A glutamate on a loop of the target, a winged helix-turn-helix transcriptional regulator from a Phycisphaerales bacterium, meets three side chains of the starting nanobody at once: an arginine, a tyrosine and an asparagine. All structures and binding outcomes here are computed, and none is measured.

Target sequence: MALDEVVALAKALSDENRIRILASLRNGERCVCQVIELLALAPSTTSKHLAILKQAGLVQSRKEGRWMHYRLTTSSGTSPAEEAIRWVIANLENDPRIVADDRQLDSILSVERAELCCRQREGRRCC

Starting nanobody: QVQLVESGGGSVQAGGSLRLSCAASGYTFSRATLAWFRQAPGKGDERVAVIYKSLRLTNYADSVKGRFTISQDNAKNTVYLQMNSLKPEDTALYYCASPDLSDGRTSWTNWGQGTQVTVSS

Co-folded model of the target and the binder:
């Protein structure tokens, strides 16, 4: 693994909201709207966080029709990015913020994703 | 639909060992998240171990770390909980659970019926 890849991983992990995104994906993929709702940040700010994580190899994206989904990187199981993901999750499962995020995520998932996306786009339907 | 069936509970003296099994059925089993929970008399539920199969990650409650080991056998669609150095405080109904993978919830929506573990001093 090259030095620049290690530095990119470290930089990507050096943000509370990006760590919250990683933890929120441990049980499955999320659409961008679900991540936006969880973080309660501007959509553009959330998209920037996701792009940083993707560039660092920590998340992968998947398009399903008009939906963009993100998931934790899974490949060989032994890549530095996968090891970093495991380290983050293993050390944070009992953290009060992550526990609160888990509860909020269950509420977010009870809303149909089309409805959620439309609310975030101020009435514009996204499905 | 995920179905979970526990086995391997019983009575053992303190310091002993037991191995619990959770047989799971359902699609995408190799990527399923499963956890072991326990409920002791007069106490709330405690998640003692979790395996995130897709991440190749296991994690443990502090109360059991170093003594319990969660593992999997994908050929048998089974998750195990090896419990060593058992203490009377480990006496509980042990049950496995998984989230509903179709919607990616963190809530534990699929539960087994449980298997009793009793540790006598």
């Amino acid at each position: 693994m090259a030095l620049d890849e290690v530095v990119a991983l470290a930089k990507a992990l050096s943000d509370e909201n990006r760590i919250r995104i990683l933890a929120s994906l441990r049980n499955g993929e999320r659409c961008v709207c679900q991540v936006i709702e969880l973080l309660a940040l501007a959509p553009s700010t959330t998209s920037k966080h996701l792009a940083i994580l993707k560039q660092a190899g920590l998340v992968q994206s998947r398009k399903e029709g008009r939906w963009m989904h993100y998931r934790l990187t899974t490949s060989s199981g032994t890549s530095p990015a996968e090891e970093a993901i495991r380290w983050v999750i293993a050390n944070l499962e009992n953290d009060p913020r992550i526990v609160a995020d888990d509860r909020q995520l269950d509420s977010i998932l009870s809303v149909e994703r089309a409805e959620l996306c439309c609310r975030q786009r101020e009435g514009r339907r996204c499905c | 639909q995920v179905q979970l069936v526990e086995s391997g509970g019983g009575s053992v003296q303190a310091g002993g060992s037991l191995r619990l099994s959770c047989a799971a059925s359902g699609y995408t089993f190799s990527r399923a998240t499963l956890a072991w929970f326990r409920q002791a008399p007069g106490k709330g539920d405690e998640r003692v171990a979790v395996i995130y199969k897709s991440l190749r990650l296991t994690n443990y409650a502090d109360s059991v770390k170093g003594r319990f080991t969660i593992s999997q056998d994908n050929a048998k669609n089974t998750v195990y909980l090896q419990m060593n150095s058992l203490k009377p405080e480990d006496t509980a109904l042990y049950y496995c659970a998984s989230p509903d993978l179709s919607d990616g919830r963190t809530s534990w929506t699929n539960w087994g019926q449980g298997t009793q573990v009793t540790v006598s001093s």

Numbering runs sequentially along each chain, without an antibody scheme. That glutamate is target Glu93. The binder's CDR2 loop lies against it and target Arg26, Leu72, Arg86 and Ile89, while CDR1 meets target Asn27 and CDR3 reaches the target helix bearing Asp102 and Asp106. Each candidate makes swaps in the baseline, the best binder so far.

What happens when Asn59Asp in CDR2 is paired with Thr106Asp in CDR3?

Result: The candidate comes out far behind in the prediction and is dropped. In the baseline, Asn59 hydrogen-bonds to target Glu93 and the backbone of Ala90, while Thr106 bonds to target Asp106 and the backbone of Asp102. The candidate cannot be placed reliably, but both new carboxylates would face acidic residues, so repulsion is a plausible cause.

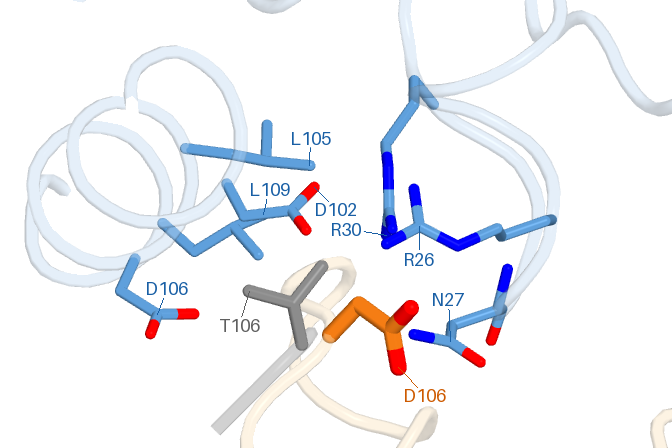
Thr106Asp is laid onto the earlier pose near target Asp102 and Asp106, with the old side chain gray, the new one orange and target residues blue. These views use one predicted model apiece and draw its polar contacts as dashes; the text goes by what most predictions agree on, which may be fewer bonds.

How does Ser54Arg in CDR2 fare?

Result: It comes out about level in the prediction, so the baseline keeps serine. Ser54 only grazes target Thr74. The arginine brings its positive charge near target Arg71 and gains no favorable contact.

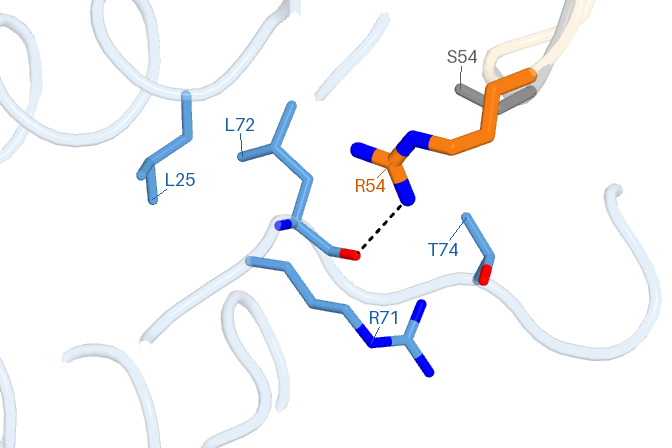
Ser54Arg is shown with target Arg71, Leu72 and Thr74.

What about Thr33Ile in CDR1?

Result: This swap comes out ahead in the prediction and enters the baseline. Threonine hydrogen-bonds to target Asn27, whereas isoleucine, similarly branched but nonpolar, rests against it. Binder Arg105 also gains a backbone hydrogen bond to Asn27, so the asparagine may get better packing while still having a polar partner.

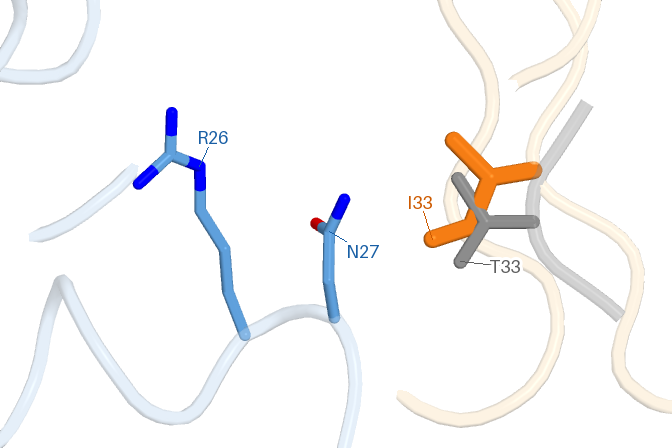
Thr33Ile is shown with target Arg26 and Asn27.

Where does Ser107Asn in CDR3 leave the design?

Result: It comes out behind in the prediction, and serine stays. Both residues hydrogen-bond through their backbone to target Asp106, so the contacts do not explain the loss.

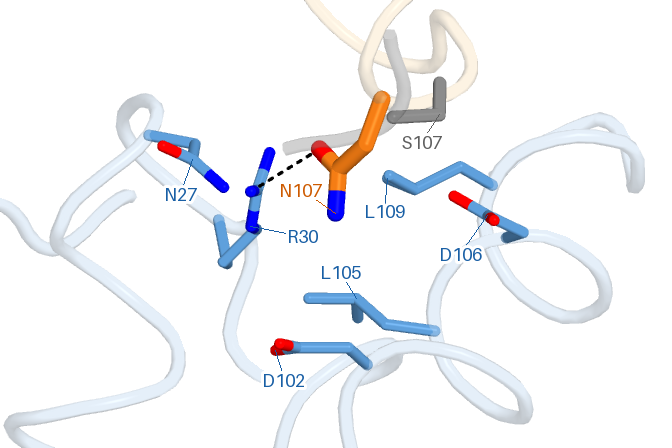
Ser107Asn appears near target Asp102, Asp106 and Leu109, with the old binder laid onto the new pose.

What follows from combining Tyr52His in CDR2 with Thr106Trp in CDR3?

Result: The prediction puts the pair far behind, and neither is kept. Tyr52 lies against target Arg26 and Glu93 and hydrogen-bonds to both, while Thr106 fits against target Asp102. No dependable pose emerges for the candidate. Histidine may fall short of tyrosine's partners and tryptophan may crowd the helix, but their effects cannot be separated.

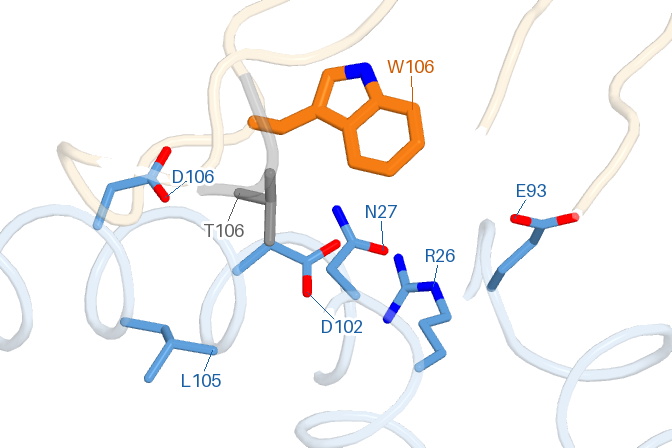
Thr106Trp is laid onto the earlier pose among target Arg26, Asn27, Asp102 and Asp106.

Suppose CDR2 takes Tyr52Phe and Arg56His together: what then?

Result: This candidate lands far behind in the prediction, leaving the baseline unchanged. Phenylalanine keeps the ring but lacks tyrosine's hydrogen-bonding hydroxyl, and histidine shortens a side chain that rests on target Gly77. Either loss could matter, though the modelled pose is too uncertain to show new contacts.

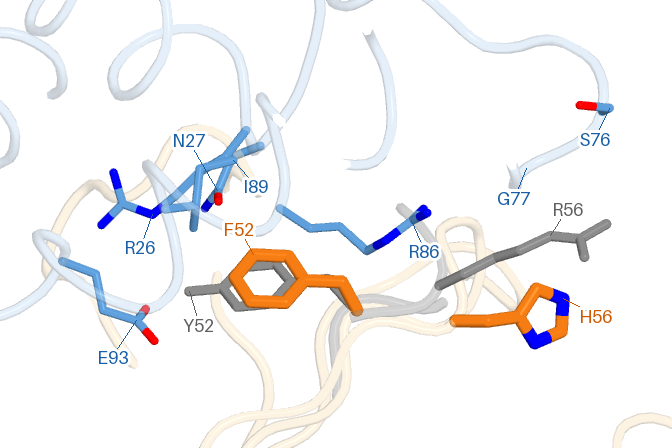
Tyr52Phe and Arg56His are laid onto the earlier pose near target Arg26, Gly77 and Glu93.

What does Ser54Arg do with Ile33 in place?

Result: It comes out ahead in the prediction and joins the baseline. The arginine is still near the like charge of target Arg71, but now settles against Thr74, which serine scarcely reaches. That packing may outweigh the repulsion. The same swap can evidently fare differently once another part of the binder changes.

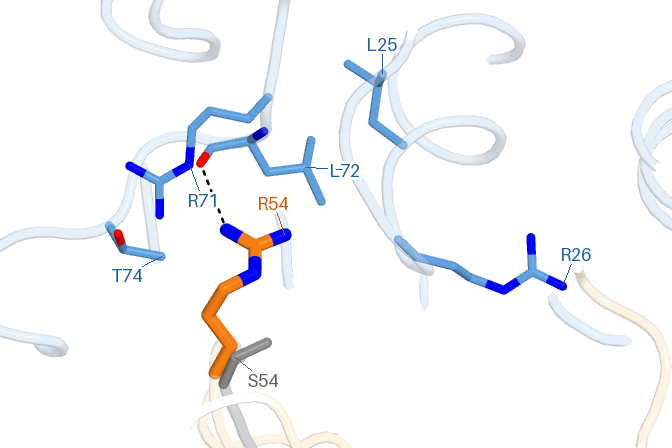
Ser54Arg is shown beside target Arg26, Arg71, Leu72 and Thr74.

How do Arg54Ser in CDR2 and Thr106Ile in CDR3 fare together?

Result: They fall far behind in the prediction and are discarded. Serine gives up the packing against target Thr74. Isoleucine touches target Arg26, Asn27, Asp102 and Leu105 and keeps the backbone bond to Asp106, but threonine's side-chain hydrogen bonds vanish, as does the bond from binder Arg105 to the target's Asp106 backbone. The wider nonpolar contact apparently cannot repay these combined losses.

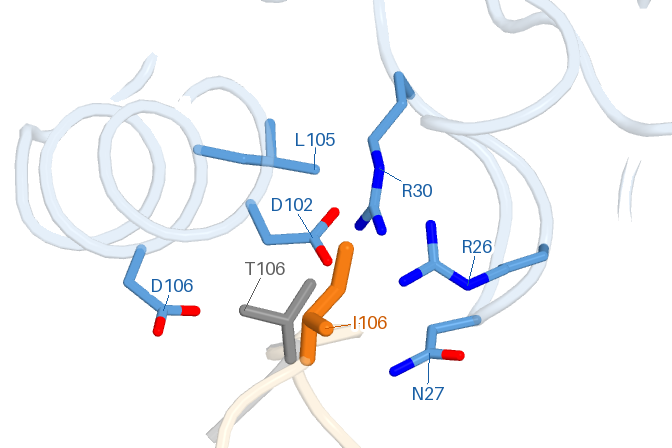
Thr106Ile is shown among target Arg26, Asn27, Asp102, Leu105 and Asp106.

What comes of Leu55Gln in CDR2 with Asp103Asn in CDR3?

Result: The pair comes out far behind in the prediction, so the baseline stands. Leu55 nestles against target Arg26 and Leu72 and makes a backbone hydrogen bond to Arg86, whereas Asp103 only brushes target Arg30 and Leu109. A polar amide may suit leucine's niche poorly, but with two swaps and no trustworthy pose, that remains an inference.

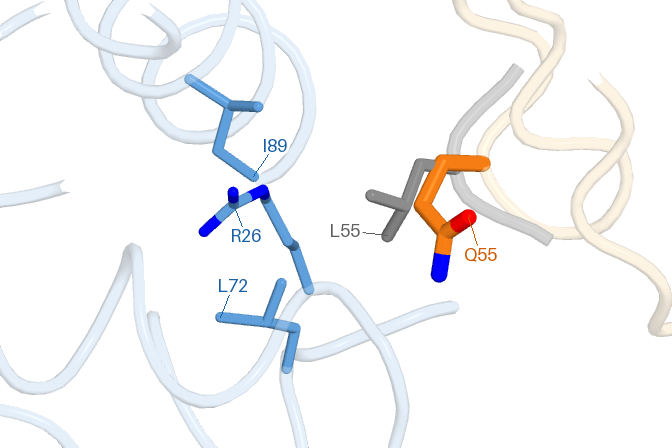
Leu55Gln is laid onto the earlier pose beside target Arg26, Leu72 and Ile89.

And if CDR2 carries Tyr52Phe with Leu55Tyr?

Result: In the prediction this candidate trails far behind, and it is set aside. Its placement is unresolved. Position 52 loses the hydroxyl that can bond to target Glu93, and a bulky ring may not fit where leucine meets target Arg26 and Leu72. Neither swap is tested alone.

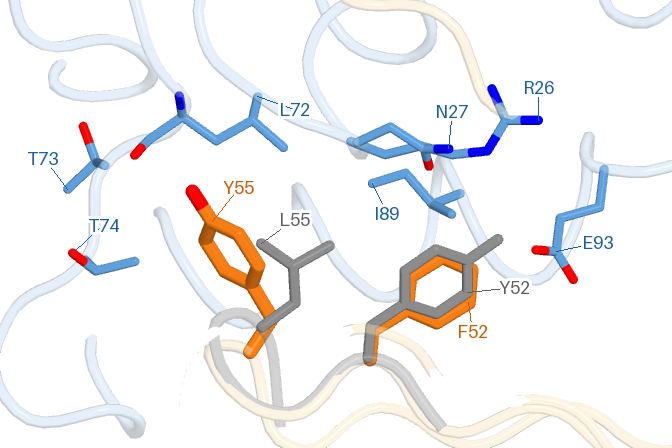
Leu55Tyr and Tyr52Phe are laid onto the earlier pose near target Arg26, Leu72 and Glu93.

What do the neighboring CDR3 swaps Ser102Arg and Asp103Tyr bring?

Result: Together they come out ahead in the prediction, and both enter the baseline. Binder position 102 has no lasting contact before or after, and position 103 just skims target Arg30 and Leu109 either way, so the contacts offer no explanation. A more positive loop might suit the nearby acidic residues of the target helix, but neither swap can claim the credit.

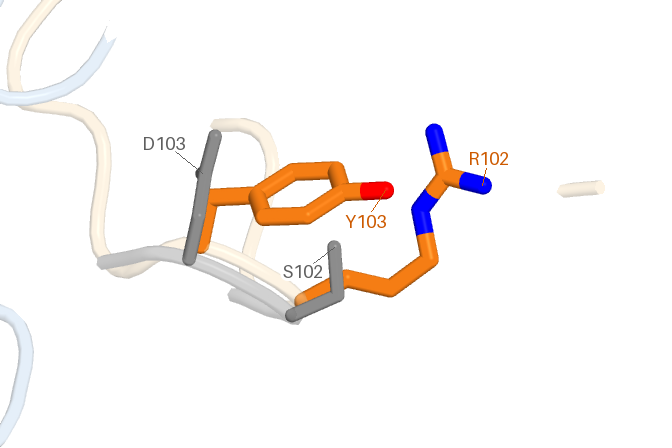
Asp103Tyr and Ser102Arg are shown with no target residue close enough to draw.

How does the design respond to Arg31Thr in CDR1?

Result: The prediction has it roughly even with the baseline, which keeps arginine. Although Arg31 lies near target Arg71 in the starting design, neither it nor threonine holds a contact here, which fits the lack of change.

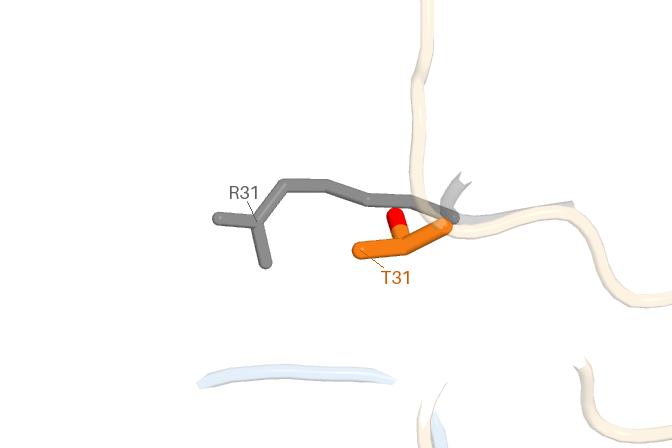
Arg31Thr is shown with no target residue within drawing distance.

What does Thr106Asn in CDR3 do by itself?

Result: It comes out far behind in the prediction, and threonine remains. Thr106 fits against target Asp102 and Leu105 and hydrogen-bonds to Asp106 and the Asp102 backbone. Asparagine bonds instead to target Asn27 and Arg30, while binder Arg105 loses its bond to the target's Asp106 backbone and its packing against Leu109. Polarity alone seems insufficient: threonine's compact pairing of hydroxyl and methyl probably holds the loop to this helix.

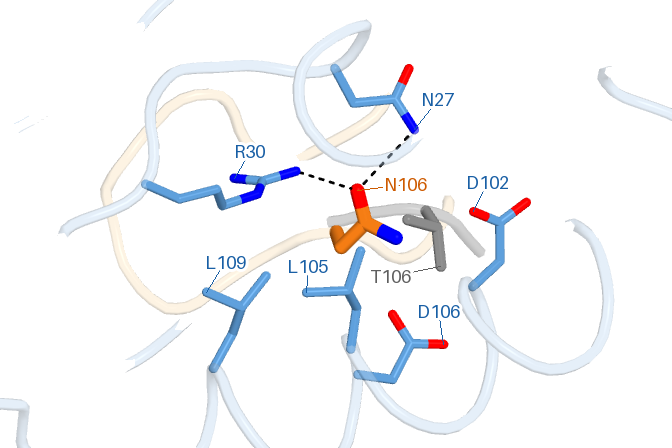
Thr106Asn is shown with target Asn27, Arg30, Asp102 and Asp106.

What if Ile33Thr returns CDR1 to its original sequence?

Result: The reversal comes out behind in the prediction, so isoleucine stays. A hydrogen bond to target Asn27 replaces the packing there, and binder Arg54 loses its contact with target Thr74. This suggests that Ile33 helps seat Arg54, consistent with the two outcomes of Ser54Arg.

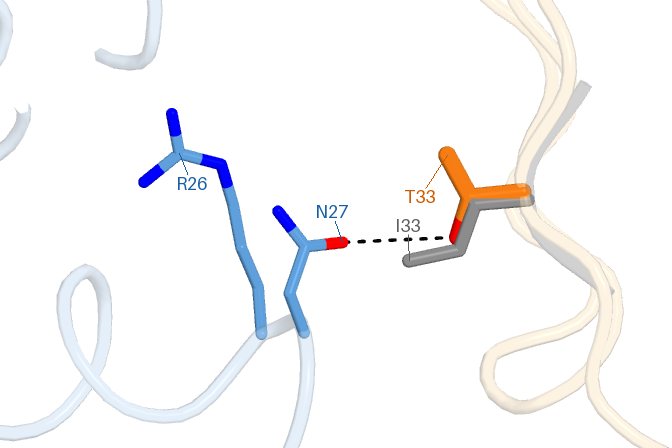
Ile33Thr is shown beside target Arg26 and Asn27.

How does Ile33Glu fare at the same position?

Result: The prediction places it far behind, and the baseline holds. The candidate has no reliable pose to inspect. Glutamate may forfeit isoleucine's fit against target Asn27 while partly burying a charge, which is costly without a well-placed partner.

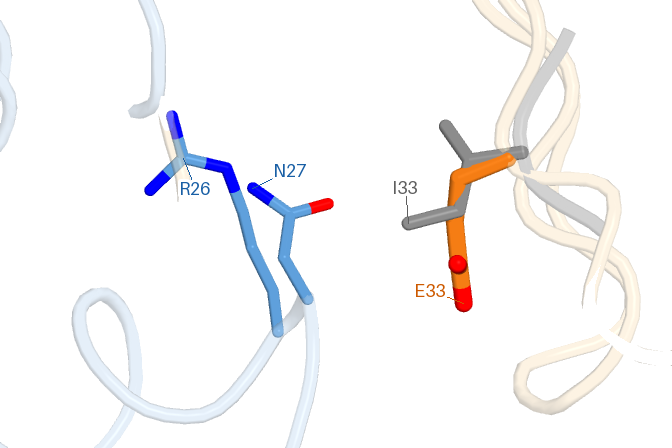
Ile33Glu is laid onto the earlier pose beside target Arg26 and Asn27.

The best design overall carries Thr33Ile, Ser54Arg, Ser102Arg and Asp103Tyr. It comes out far ahead of the starting nanobody in the prediction, with moderate confidence in its modelled interface.

Final nanobody: QVQLVESGGGSVQAGGSLRLSCAASGYTFSRAILAWFRQAPGKGDERVAVIYKRLRLTNYADSVKGRFTISQDNAKNTVYLQMNSLKPEDTALYYCASPDLRYGRTSWTNWGQGTQVTVSS

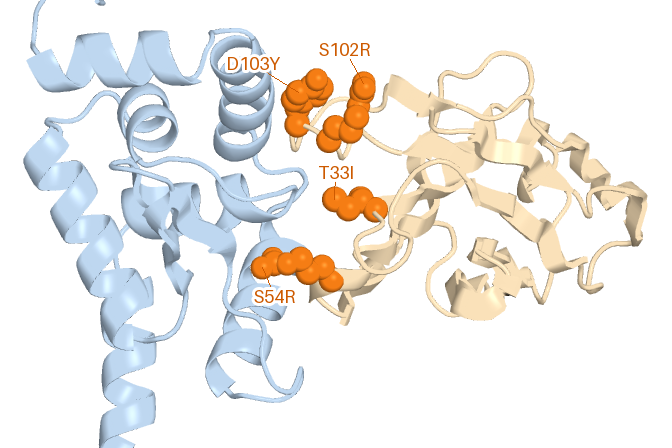
The whole final complex shows the target in pale blue and the binder in pale orange, with side chains that differ from the start as orange spheres.

What, then, does this target want from a binder? The predictions favor a compact hydroxyl-bearing residue, Thr106, against the target's Asp102 and Asp106, flanked by binder Arg105 and Ser107. Around target Glu93, they retain a salt bridge from framework Arg47 and hydrogen bonds from Tyr52 and Asn59. Nonpolar packing comes from Leu55 against target Arg26 and Leu72, Leu57 against target Arg86 and Ile89, and Ile33 against target Asn27. With Ile33 present, they also favor the long Arg54 reaching target Thr74, and Arg102 with Tyr103 helps as a pair for reasons that remain unclear.

The predictions argue against threonine or glutamate at binder position 33 and asparagine at 106 or 107. Every candidate that replaces Tyr52, Leu55 or Thr106 falls far behind, although the evidence for 52 and 55, as for 56 and 59, comes only from paired swaps, and Arg47 and Leu57 are untested. The favored course is to preserve that core and avoid adding negative charge or bulk where the binder meets the target's carboxylates.